Mutating a nanobody against Corynebacterium trehalose 6-phosphate phosphatase

The nanobody covered a patch of the phosphatase where helix, strand and loops met, with hydrophobic side chains lying among lysine, asparagine and serines. All structures and binding outcomes here came from computation, and none was tested at the bench.

Target sequence: MTDRIIDAAKSIKLLVVSDFDGTIAGFADDPTQVPINTRTMHALEELALLPNTFVAILSGRDLDNLTSLVELNAPIMLVGSHGAESSSSPVTLSDEQVTVLQRCTTALEAVAEDYPGAYVERKPFHRVFHVRRMDNPEERETALARAREVLSGEDVIVKGGKNIIELAMLDINKGTWIDAVREQLNCDCVVFAGDDVTDEDGFRALGDFDFGVKVGAGESAAHMHLEDDLEAVADMFTALYEARRDYK

Starting nanobody: QVQLVESGGGLVQAGGSLRLACIASGRTFSDYAMAWFRQAPGKEREFVAAILGEISFIYYGESVKGRFTISRDNAKNTVYLQMNRLKPEDTAVYFCAAVDISEFGGVEPEDFEFWGQGTQVTVSS

Numbering runs sequentially along each chain, without an antibody scheme, and every mutation is in the nanobody. At the start, CDR2 lay across the target's helical V181, Q184 and L185, strand residues F54 and M77, and loop residues P75 and S88. CDR3 reached target K13, N52, F54, Q184 and L185.

(1) F104Y, in CDR3, was predicted to be severely damaging. The phenylalanine had rested on target F54 while its backbone hydrogen-bonded to target K13. The tyrosine variant could not be placed reliably, perhaps because the added hydroxyl suited this greasy spot poorly.

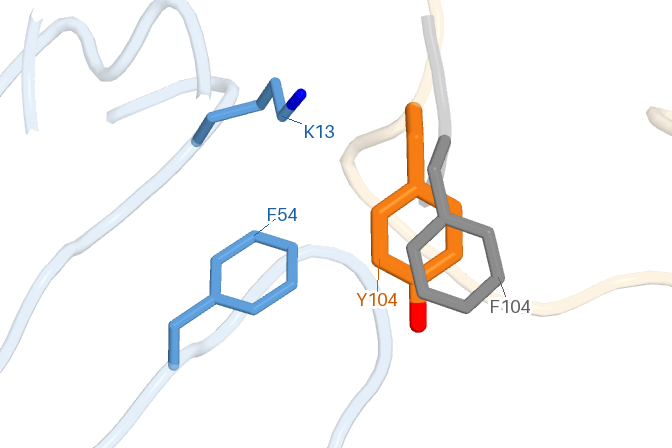
F104Y overlaid on the earlier pose beside target K13 and F54, with the old side chain gray, the new one orange and target residues blue. Each close-up shows one of several predicted models, with close polar atoms joined by dashes; the text follows the consensus of the predictions, so the two can differ.

(2) E54G, in CDR2, came out behind in the prediction. The glutamate had only grazed target S89 and Q184, yet with glycine the binding mode became uncertain. Such faint contacts did not explain the loss, although glycine may have loosened the loop.

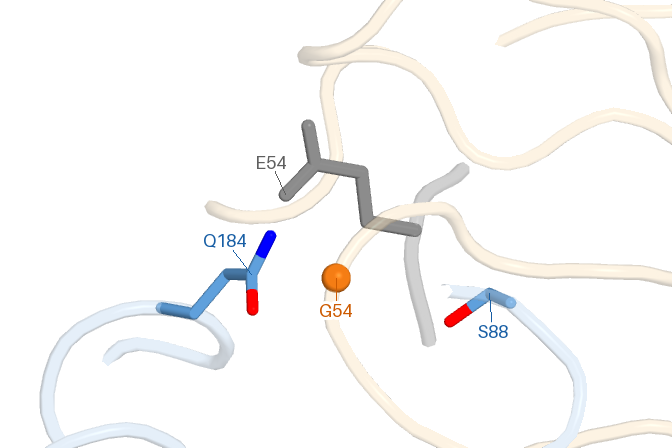
E54G near target S88 and Q184.

(3) With I101H, in CDR3, the modelled interface deteriorated sharply. Isoleucine had leaned on target Q184 and L185 and bonded to K13 through its backbone. No dependable complex emerged, and a flat, polar ring was probably a poor substitute for branched hydrocarbon.

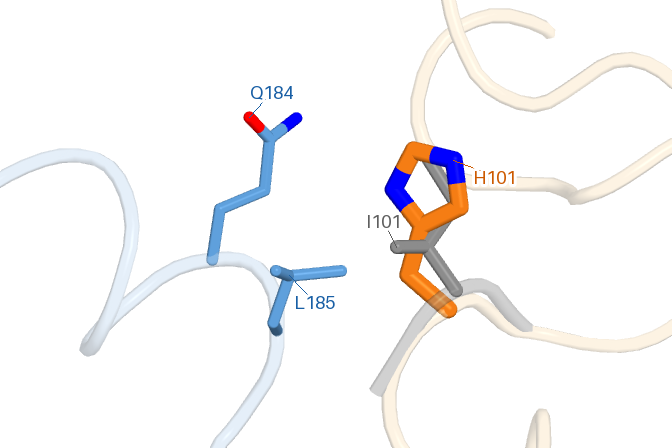
I101H superimposed on the earlier pose, with target Q184 and L185.

(4) I55V/F104M was predicted to diminish binding greatly. CDR2's I55 had covered target V181, Q184 and L185, and F104 had met target F54. Valine offered less reach and methionine no aromatic face, but the pose was unresolved and neither could be blamed individually.

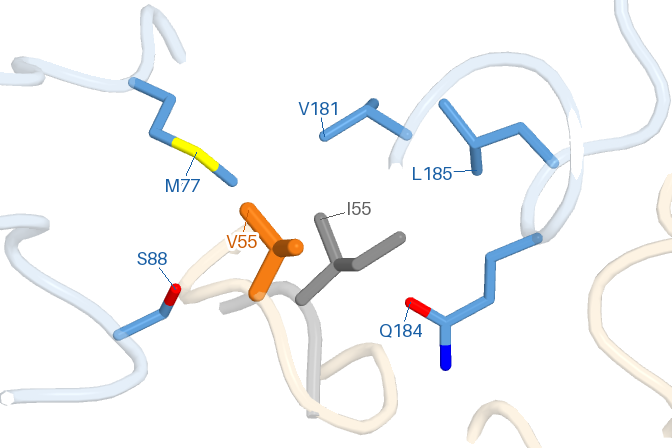
I55V overlaid on the earlier pose, with target M77, S88, V181, Q184 and L185.

(5) I55L was predicted to be advantageous. Leucine kept the packing on target Q184 and L185, gave up V181 and added a backbone hydrogen bond to S88. The nanobody's S56 also gained a bond to target S87, and its K65 one to the backbone of target N73. Moving the branch point outward may have let CDR2 settle more comfortably. This variant became the current lead.

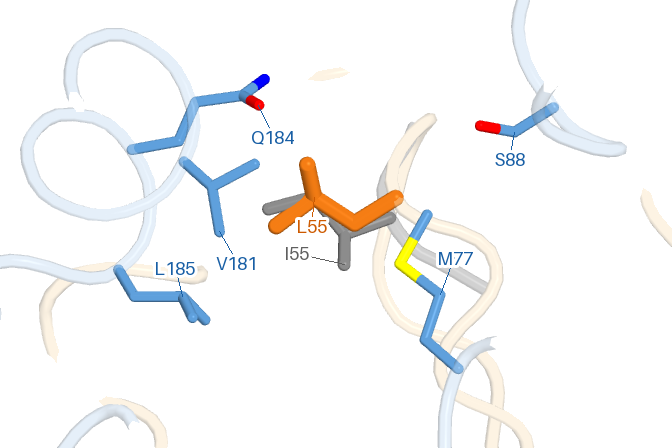
I55L among target M77, S88, V181, Q184 and L185.

(6) I101D fell far behind the current lead in the prediction. Aspartate kept the backbone bond to target K13, but exchanged packing on L185 for packing and a hydrogen bond at Q184. The nanobody's E54 lost the backbone bond to target S88 that it had in the lead, while its L52 and F57 gained contact with target L185, and its L55 with V181. Placing a charge beside hydrophobic surface plausibly cost more than these additions returned.

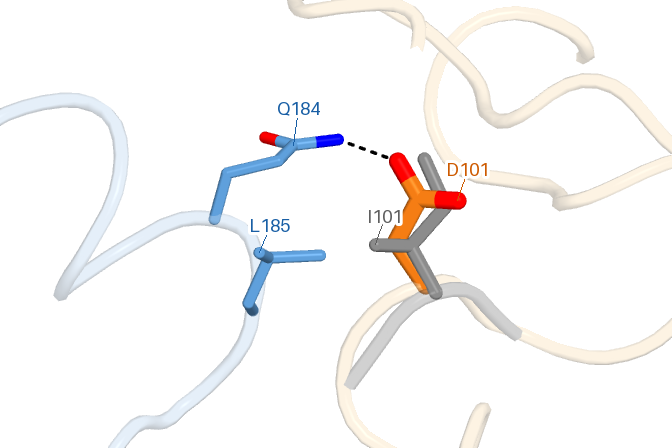
I101D beside target Q184 and L185.

(7) E54F/F104D made the modelled interface deteriorate badly. The nanobody's E54 had bonded through its backbone to target S88, and F104 had lain against target F54. One mutation removed a charge and the other put one at a hydrophobic contact. With no trustworthy placement, their effects could not be separated.

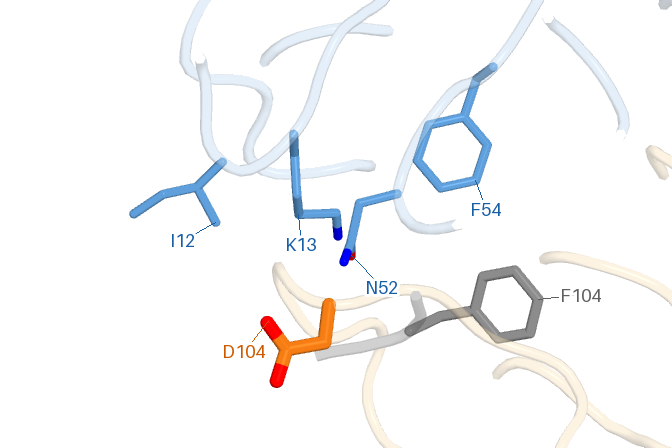
F104D laid onto the earlier pose, with target I12, K13, N52 and F54.

(8) S102N/F104D was predicted to be highly damaging. Both original CDR3 residues had offered their backbones to target K13, and the variant found no convincing pose. Loss of the aromatic ring was a plausible cause, though asparagine may have contributed.

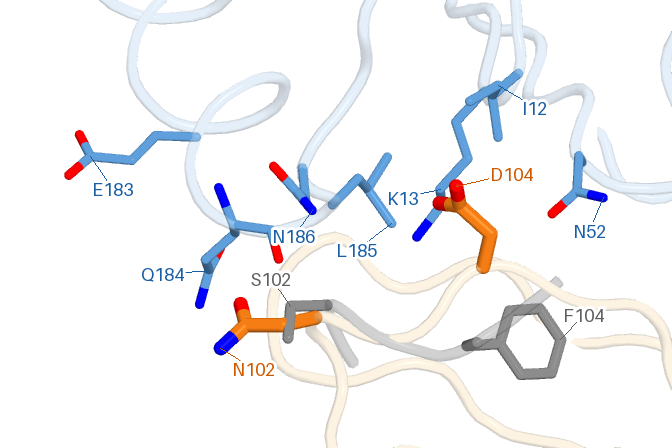
S102N/F104D superimposed on the earlier pose, with target I12, K13, N52 and E183 through N186.

(9) I101L was predicted to diminish binding. The backbone bond to target K13 survived, but the packing on L185 disappeared. Since leucine is just as hydrophobic, isoleucine's shape seemed to matter in this setting.

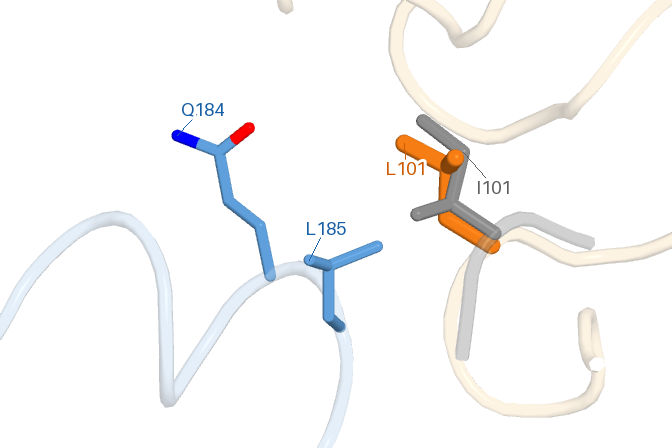
I101L next to target Q184 and L185.

(10) P109E, in CDR3, left the prediction essentially unchanged. Neither proline nor glutamate made a lasting contact with the target, which probably explained the indifference. The nanobody's F57 picked up packing on target L185 without evident benefit, and the mutation was not kept.

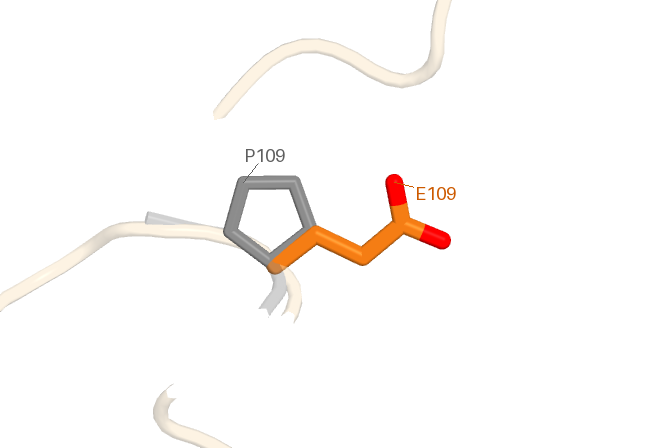
P109E, with no target residue near enough to draw.

(11) E54Q/S102N came out far behind in the prediction. The original residues had made backbone bonds to target S88 and K13, respectively, and the variant's position was indeterminate. Side-chain swaps need not break such bonds, so the contacts offered no clear explanation or culprit.

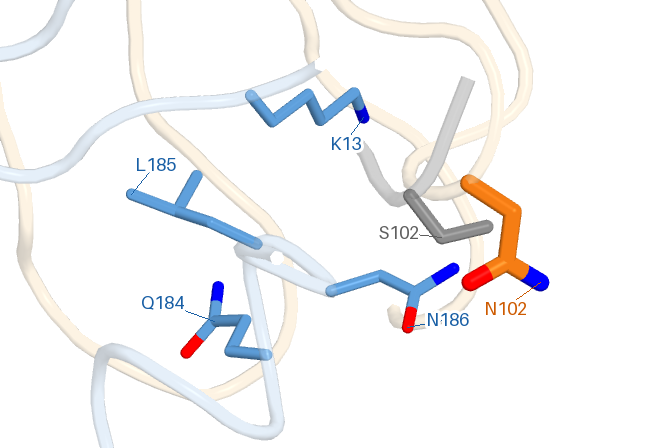
S102N with target K13, Q184, L185 and N186.

(12) S102Q was predicted to be tolerated, roughly matching the current lead. Glutamine preserved the backbone bond to target K13, bonded to the backbone of E183 and lay against N186, while the nanobody's F57 again reached target L185. The new polar contacts may merely have replaced interactions with water. Serine was retained.

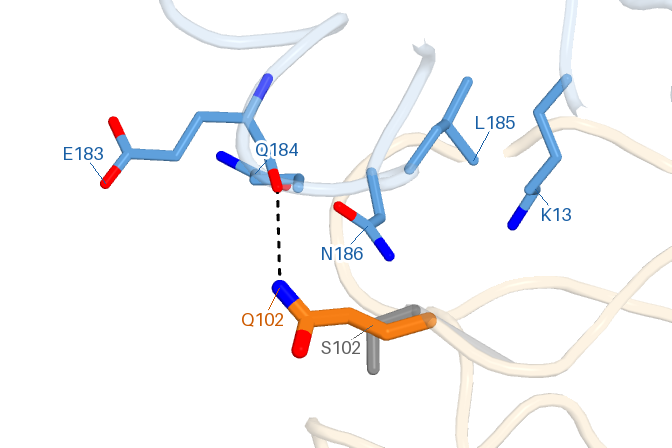
S102Q with target K13, E183, Q184, L185 and N186.

(13) G105E, in CDR3, was predicted to diminish binding drastically. Glycine had formed a backbone-to-backbone hydrogen bond with target N52, whereas the glutamate variant had no well-defined placement. So close an approach probably needed glycine's small size or conformational freedom.

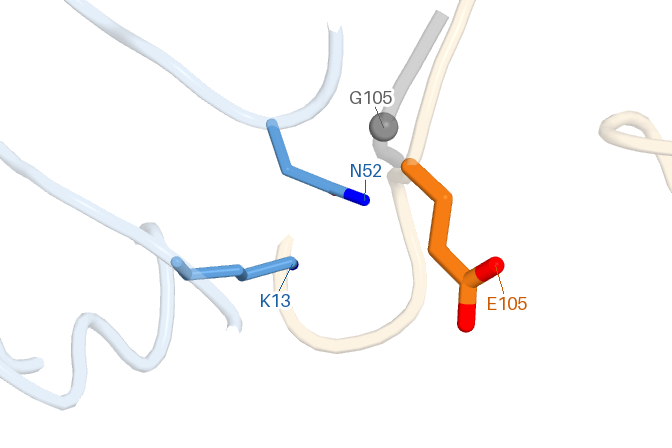
G105E near target K13 and N52.

(14) With F57L/I101L, the modelled interface improved. In CDR2, F57 had contacted target F54, V55 and M77; leucine kept M77 and shifted to P75 and I76. L101 again held the backbone bond to target K13 without packing on L185, and the nanobody's K65 lost its bond to target N73. This variant differed from variant 9 only by F57L, which pointed to the smaller side chain as the source of the gain, perhaps through a better fit beside the P75 loop. Both mutations were carried into the new lead.

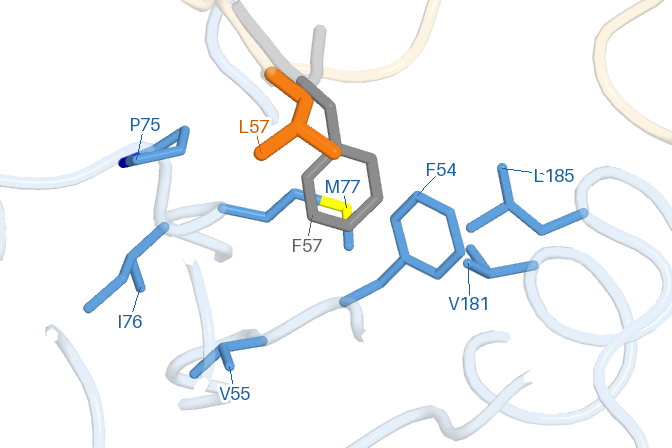
F57L among target F54, V55, P75, I76, M77, V181 and L185.

(15) E54S/G106S was predicted to be very damaging. Position 54 lost its backbone bond to target S88 and merely brushed Q184, while CDR3 position 106 had no persistent contact before or after. L101 also lost its bond to target K13. Both loops therefore seemed disturbed, though either mutation could have been responsible.

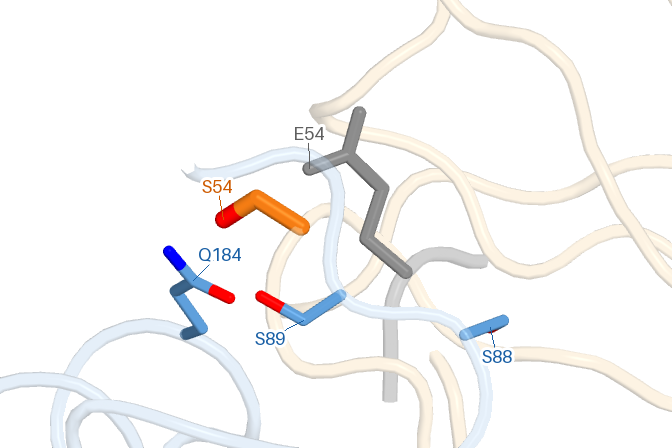
E54S near target S88, S89 and Q184.

The best design overall was variant 14, carrying I55L/F57L/I101L. It came out far ahead of the start in the prediction, with an interface modelled at moderate confidence.

Final nanobody: QVQLVESGGGLVQAGGSLRLACIASGRTFSDYAMAWFRQAPGKEREFVAAILGELSLIYYGESVKGRFTISRDNAKNTVYLQMNRLKPEDTAVYFCAAVDLSEFGGVEPEDFEFWGQGTQVTVSS

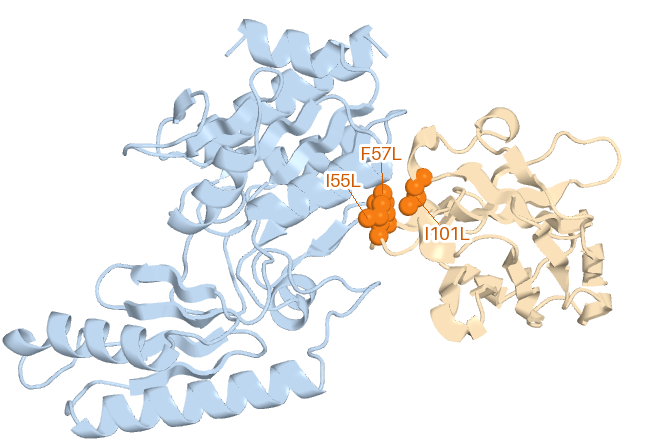
The whole final complex, with the target pale blue, the nanobody pale orange and side chains that differ from the start as orange spheres.

For this target, the predictions favored hydrophobic packing framed by backbone hydrogen bonds. In CDR2, that meant leucine at 55 against target V181 and L185, and leucine at 57 against target P75, I76 and M77, with the nanobody's Y59 also on P75. The nanobody's E54 and S56 bonded through their backbones to target S88, and every variant that replaced the glutamate fared worse, although only glycine was tried alone.

In CDR3, the backbones of 101, 102 and 104 held target K13. The predictions favored phenylalanine at 104 against target F54, glycine at 105 against target N52, and an aliphatic residue at 101, where leucine came out ahead only in the company of F57L. Position 102 accepted serine or glutamine, and 109 proline or glutamate. The substitutions to avoid were histidine or aspartate at 101, tyrosine at 104 and glutamate at 105, and extra polar contacts did not in themselves boost predicted binding.